# Shaping a nanobody against ribosomal protein uS8c

Our target was uS8c, a eukaryotic protein of the small ribosomal subunit. The site was a surface built largely from loops and bordered by helices, and our binder was a nanobody of 126 residues.

Target sequence: MVRVSVLNDALKSMYNAEKRGKRQVMIRPSSKVIIKFLIVMQRHGYIGEFEYVDDHRAGKIVVELNGRLNKCGVISPRFDVGVKEIEGWTARLLPSRQFGYIVLTTSAGIMDHEEARRKNVGGKVLGFFY

Starting nanobody: QVQLVESGGALVQPGGSLRLSCAASGFTSSIDLMRWYRQAPGKEREWVAAIDWRGDATTYEDSVKGRFTISRDDARNTVYLQMNSLKPEDTAVYYCAAITPKRRRGSSIISYERHWGQGTQVTVSS

Residues are numbered sequentially along each chain, with no antibody numbering scheme. Every structure and binding effect here was computed rather than measured, and could be mistaken.

At the outset, the nanobody's framework lay against the target's stretch from Glu18 to Lys22. Of its three binding loops, CDR1 made hydrogen bonds along target residues Gly67 to Asn70, CDR3 reached both stretches, and CDR2 met the target's Phe99. A script chose the mutations, and each was tried on the running best.

## Round 1: Thr59 to Leu

If Thr59 to Leu was introduced into the binder, binding was predicted to improve. In this CDR2 position, threonine had only grazed the target's Asn70 and Tyr130, whereas leucine packed against both. The longer, nonpolar side chain probably filled space that threonine left open. A salt bridge from the binder's Glu44 to the target's Arg20 was lost, but the design came out ahead anyway and became the running best.

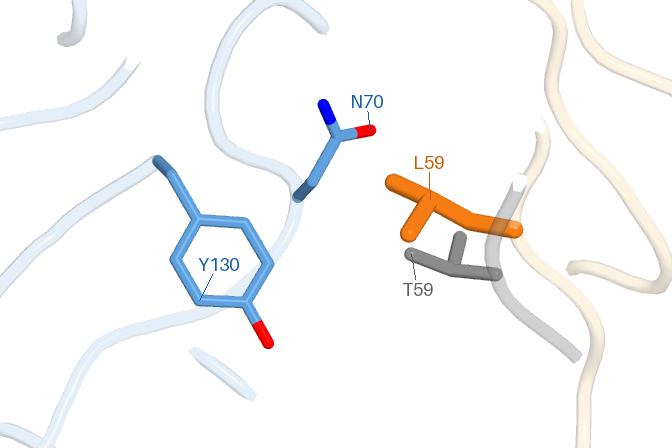
Binder Thr59 to Leu, with the old side chain in gray, the new one in orange, and target residues Asn70 and Tyr130 in blue. Throughout, dashed lines are the polar contacts of just the one model drawn; the description keeps to bonds found in a majority of the models.

## Round 2: Asp52 to Lys

Once Asp52 to Lys was made, the modelled interaction stayed about as strong as in the running best. This CDR2 aspartate had formed a salt bridge with the target's Arg68. Lysine put a positive charge beside that arginine, but also rested against the target's Phe99.

Why did reversing a charge cost so little? The binder's Asp32 took over the bridge to Arg68, and its Glu44 paired with the target's Arg20 again, so these gains may have offset the loss. Asp52 was retained.

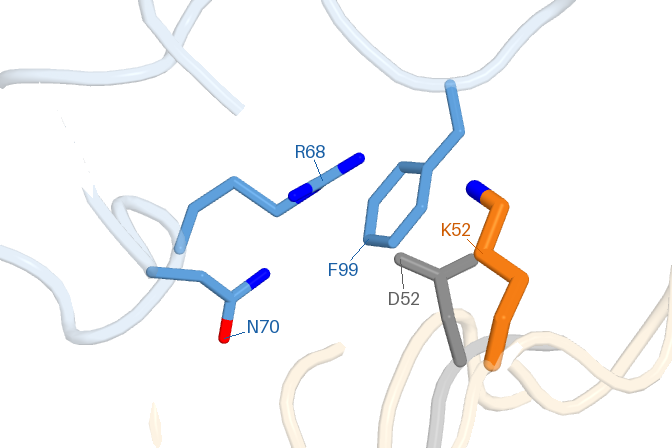
Binder Asp52 to Lys, with target residues Arg68, Asn70 and Phe99.

## Round 3: Leu33 to Phe

The computed binding verdict on Leu33 to Phe was that it worsened. This CDR1 residue lay against the target's Arg68 both before and after, so the contacts did not explain the decline. Perhaps a rigid ring fitted less comfortably than a branched chain. Leucine stayed.

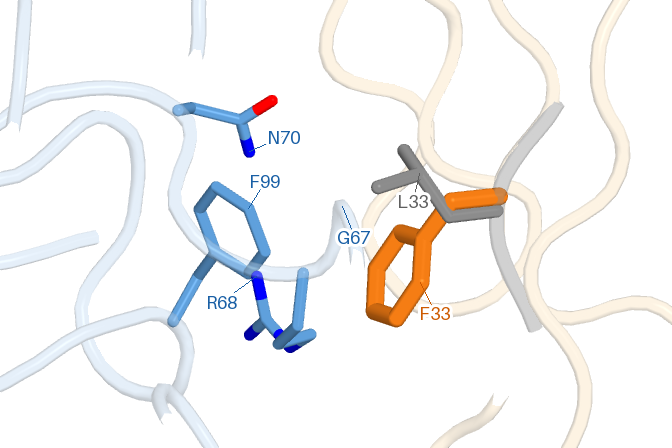
Binder Leu33 to Phe, with target residues Gly67, Arg68, Asn70 and Phe99.

## Round 4: Trp53 to Leu

Going by the prediction, Trp53 to Leu probably left the nanobody binding about as tightly. Neither side chain made a lasting contact with the target from this CDR2 position, which suggested that the large ring had been contributing little. Belonging to a binding loop does not guarantee a place in the interface. The running best was unchanged.

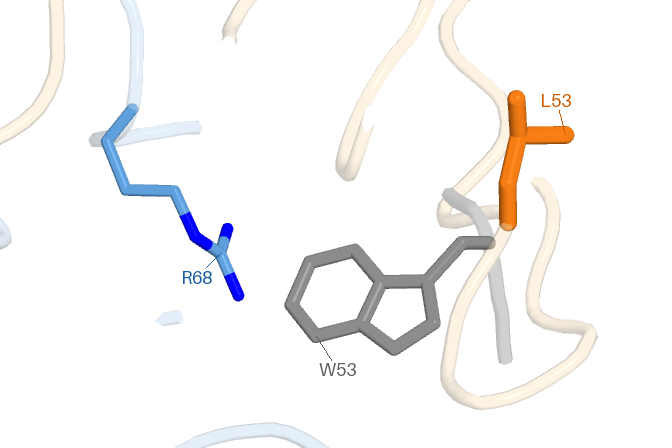
Binder Trp53 to Leu, with target residue Arg68.

## Round 5: Arg114 to Tyr

Introducing Arg114 to Tyr into the binder sharply lowered its predicted affinity. Consider how much this CDR3 arginine had been doing. It formed a salt bridge with the target's Glu18, gave hydrogen bonds to the backbone of Gly21 and Lys22, and lay against Gly21, Asn66 and Gly67.

The tyrosine variant could not be placed reliably on the target, so we had no new contacts to read. A neutral ring presumably could not replace arginine's charge and multiple hydrogen bond donors. Arg114 was kept.

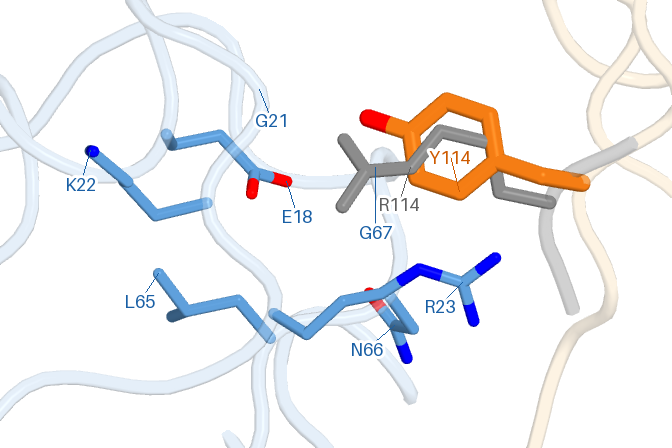
Binder Arg114 to Tyr, with target residues including Glu18, Gly21, Lys22, Asn66 and Gly67.

## Round 6: Arg54 to Trp

If Arg54 to Trp was introduced, binding was expected to weaken greatly. In CDR2, Arg54 had sat close to the target's Arg68, and you might think that removing one of two like charges would help. Yet the variant settled into no dependable binding arrangement. Tryptophan's bulk may have disturbed the loop, though the contacts gave no explanation. The mutation was dropped.

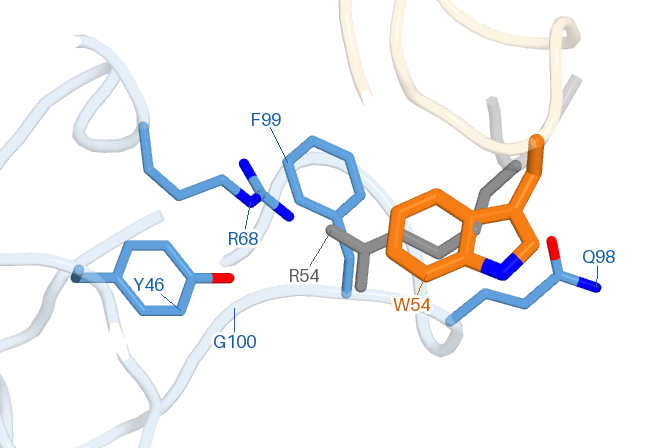
Binder Arg54 to Trp, laid onto the earlier design's pose, with target residues Tyr46, Arg68, Gln98, Phe99 and Gly100.

## Round 7: Arg114 to His

Once Arg114 to His was made, the modelled interaction was severely undermined. Histidine still leaned on the target's Gly67, but arginine's salt bridge and backbone hydrogen bonds were gone. The binder's Tyr37 and Trp116 also came away from the target's Gly21, and its Ile99 from the target's Arg68.

New salt bridges linked binder residues Arg35, Glu44 and Glu61 to target residues Glu18, Arg20 and Lys19, respectively, without rescuing the design. Histidine, shorter and mostly neutral, apparently could not hold this region together. The running best stood.

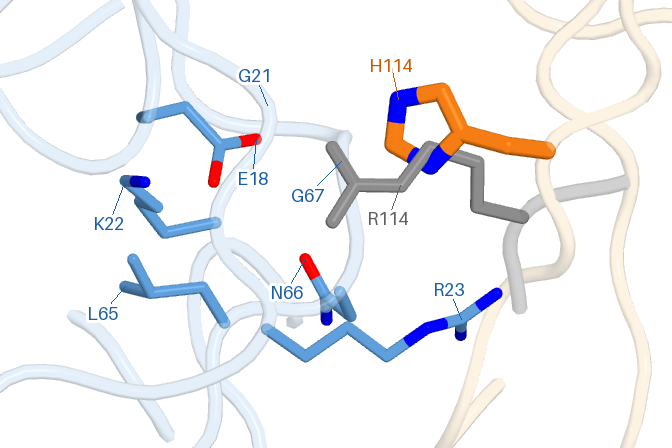
Binder Arg114 to His, with target residues including Glu18, Gly21, Lys22 and Gly67.

## Round 8: Ile99 to Tyr

For Ile99 to Tyr, the predicted binding verdict was much worse. This CDR3 isoleucine had nestled against the target's Gly67 and Arg68, and with tyrosine no trustworthy complex emerged. A plausible reading is that a compact hydrophobic side chain suited the space against that loop, while a long aromatic one crowded it. Ile99 remained.

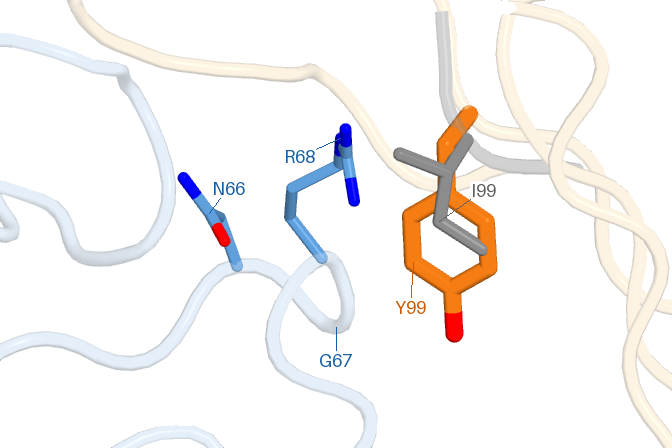
Binder Ile99 to Tyr, with target residues Asn66, Gly67 and Arg68.

## Round 9: Arg114 to Leu

As modelled, Arg114 to Leu probably left the nanobody binding less tightly. Leucine merely brushed the target's Asn66, and the binder's Tyr37 and Trp116 again lost their hold on the target's Gly21. Elsewhere, the binder's Leu33 gained packing against the target's Phe99.

The decline was smaller than with tyrosine or histidine, for reasons the contacts left unclear. Still, it suggested that a nonpolar chain could not stand in for arginine's polar bonds. Leucine was not adopted.

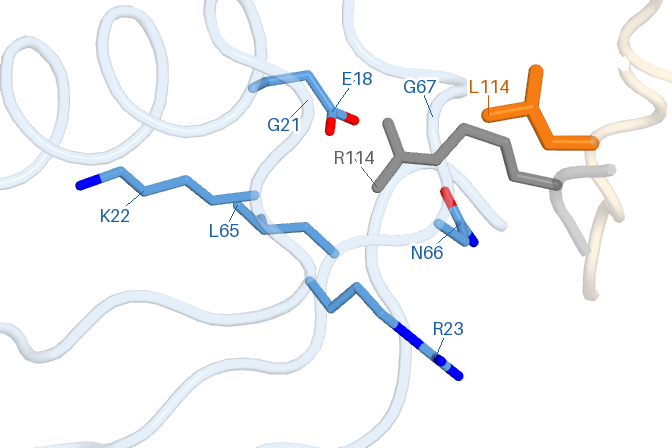
Binder Arg114 to Leu, with target residues including Glu18, Gly21 and Asn66.

## Round 10: Arg114 to Gly

Introducing Arg114 to Gly greatly reduced the computed affinity. Only a faint contact with the target's Asn66 survived at this position, and the binder's Trp116 no longer lay against the target's Gly21. Glycine has no side chain to clash, so this result argued that the missing arginine was itself the problem, although added loop flexibility may have contributed. Arginine stayed in place.

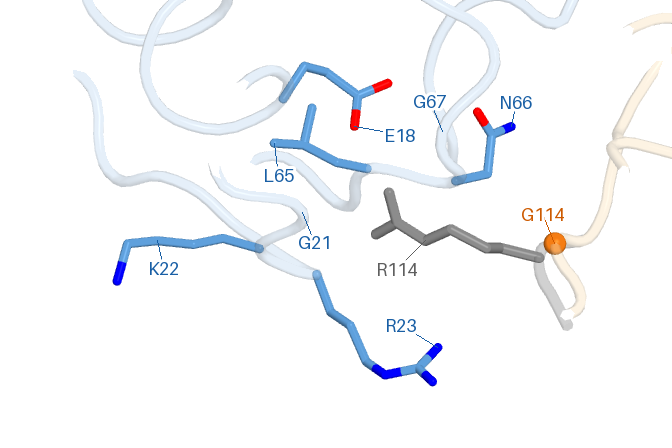
Binder Arg114 to Gly, with target residues including Glu18, Gly21, Lys22 and Asn66.

## Round 11: Ile110 to Arg

If Ile110 to Arg was introduced, binding was predicted to stay about the same. This CDR3 isoleucine had skimmed the target's Gln42, Arg43 and Gly45. Arginine skimmed those and His44 too, without engaging any firmly. The position seemed too loosely involved for even a new charge to matter, and the running best kept isoleucine.

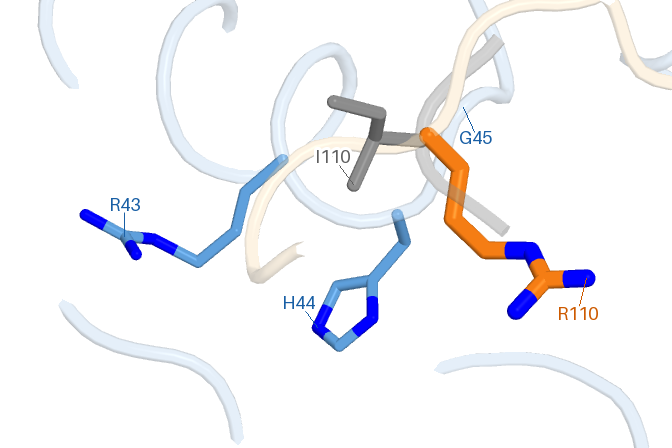
Binder Ile110 to Arg, with target residues Arg43, His44 and Gly45.

## Round 12: Ala57 to Val

Once Ala57 to Val was made, the predicted interaction was strengthened. Alanine, in CDR2, had already touched the target's Phe99. Valine preserved that packing and reached the target's Pro95 as well. Proline and phenylalanine both present nonpolar rings, and valine's extra methyl groups probably covered more of that surface. Val57 joined Leu59 in the running best.

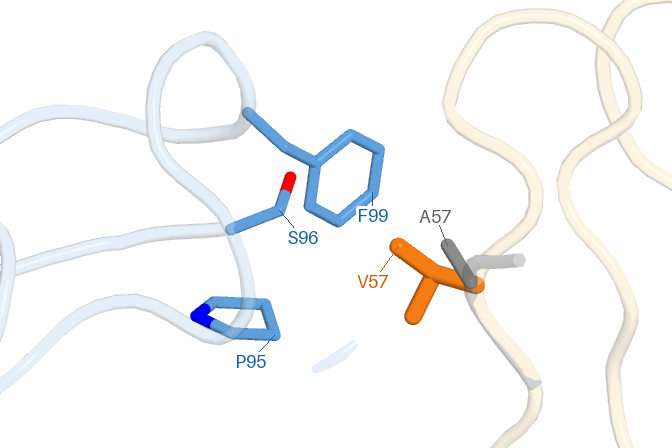
Binder Ala57 to Val, with target residues Pro95, Ser96 and Phe99.

## Round 13: Ser108 to Ile

The computed binding verdict on Ser108 to Ile was steady. Neither serine nor isoleucine made a persistent contact with the target from this part of CDR3. A hydrophobic side chain generally helps when it has a surface to bury itself against, and here it apparently found none. Serine was retained.

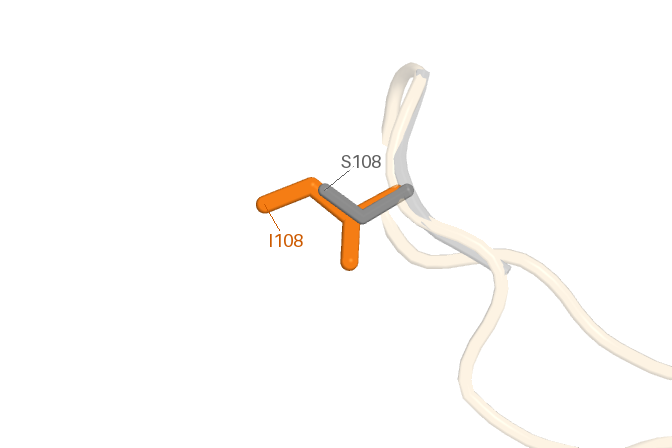
Binder Ser108 to Ile, with no target residue near enough to be drawn.

## Round 14: Leu59 to Thr

By the prediction, Leu59 to Thr probably left the nanobody holding the target less tightly. Restoring the original residue gave up the packing against the target's Asn70 and Tyr130, leaving only a glancing contact with Asn70. This mirrored the first round and suggested that leucine's reach still mattered with Val57 nearby in the binder. Leu59 was carried forward.

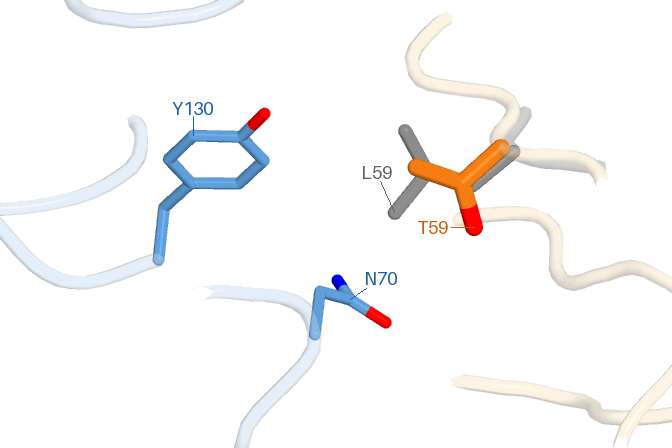
Binder Leu59 to Thr, with target residues Asn70 and Tyr130.

## Round 15: Gly55 to Lys

Introducing Gly55 to Lys raised the binder's predicted affinity. In CDR2, glycine had scarcely reached the target's Ser96. Lysine made a hydrogen bond to the backbone of the target's Gln98 and lay along Gln98 and Phe99. The binder's Leu59 also gained packing against the target's Pro95.

Notice that no salt bridge appeared. Lysine has a long hydrocarbon stem beneath its charged tip, and the benefit plausibly came from packing and hydrogen bonding together. Lys55 entered the running best.

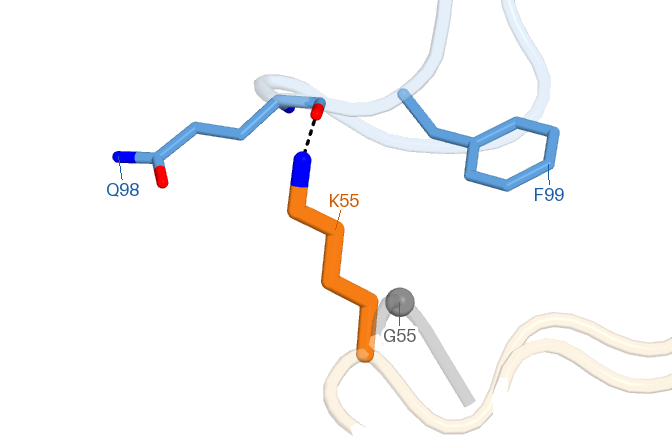
Binder Gly55 to Lys, with target residues Gln98 and Phe99.

## Round 16: Leu33 to Phe

If Leu33 to Phe was introduced into this newer running best, binding was again expected to weaken. Here leucine had only light contact with the target's Gly67, Arg68, Asn70 and Phe99, while phenylalanine pressed against Arg68. The binder's Arg35 and Leu59 gained packing against the target's Gly67 and Phe99, respectively.

However, the binder's Val57 lost the target's Pro95, its Ile99 lost the target's Arg68, and its Arg54 now sat near that same positive residue. The ring may have won its own contact at its neighbours' expense. Leu33 was kept.

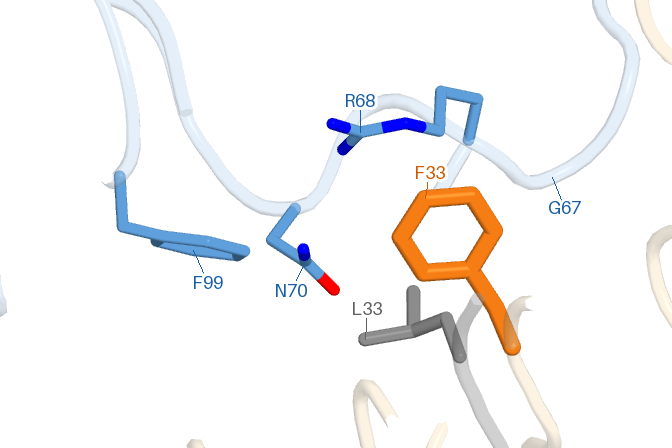
Binder Leu33 to Phe, with target residues Gly67, Arg68, Asn70 and Phe99.

## Round 17: Val57 to Ala

Once Val57 to Ala was made, the computed interaction was weakened. Alanine still met the target's Phe99 but fell short of Pro95. That supported the inference that valine helped by spanning both rings, and Val57 stayed.

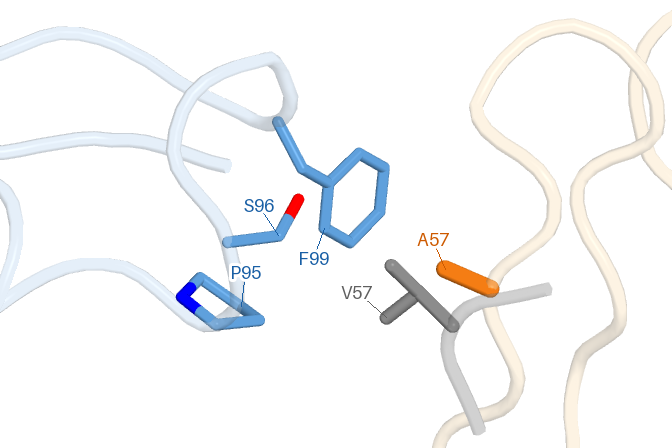
Binder Val57 to Ala, with target residues Pro95, Ser96 and Phe99.

## The final design and what this target wanted

The best design overall came from round 15 and carried Gly55 to Lys, Ala57 to Val and Thr59 to Leu, all in CDR2. It was predicted to bind far better than the starting nanobody, with a confidently modelled interface.

Final sequence: QVQLVESGGALVQPGGSLRLSCAASGFTSSIDLMRWYRQAPGKEREWVAAIDWRKDVTLYEDSVKGRFTISRDDARNTVYLQMNSLKPEDTAVYYCAAITPKRRRGSSIISYERHWGQGTQVTVSS

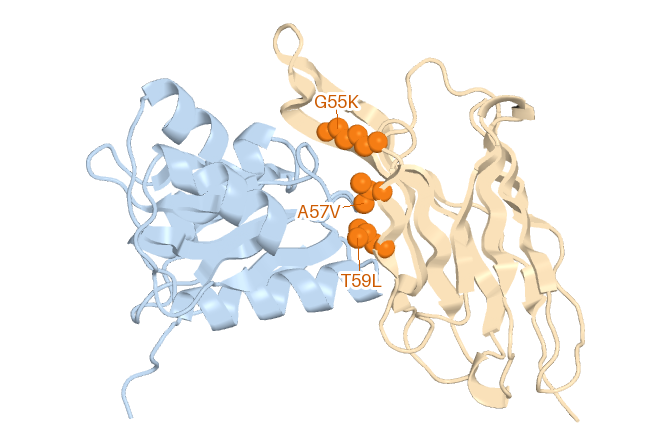
The whole final complex, with the target in pale blue, the binder in pale orange, and side chains that differ from the start as orange spheres.

So what should we take away? The predictions favored arginine at binder position 114, where it paired with the target's Glu18 and bonded to the backbone of Gly21 and Lys22. Every replacement tried did worse. Beside the target's Gly67 and Arg68, they favored the binder's aliphatic Leu33 and Ile99 over the aromatic residues tested.

The predicted gains came from extending CDR2 side chains toward surface already within reach. That meant leucine at 59 against the target's Asn70, Pro95 and Tyr130, valine at 57 across its Pro95 and Phe99, and a long hydrogen bond donor, lysine, at 55 beside its Gln98 and Phe99.

Other contacts were present at both start and finish, though never tested by mutation. The binder's Arg35 bonded to the target's Gly67, Leu69 and Asn70, and its Tyr112 lay against the target's Gly45 and Arg68. Framework residues Tyr37, Glu44 and Trp47 held the target's stretch from Lys19 to Lys22.

The mutations at binder positions 53, 108 and 110, which had little contact with the target, made little predicted difference, as did the charge reversal at 52. What the predictions argued against was replacing the binder's Arg114, shortening its side chains at 57 or 59, and putting bulky rings at 33, 54 or 99.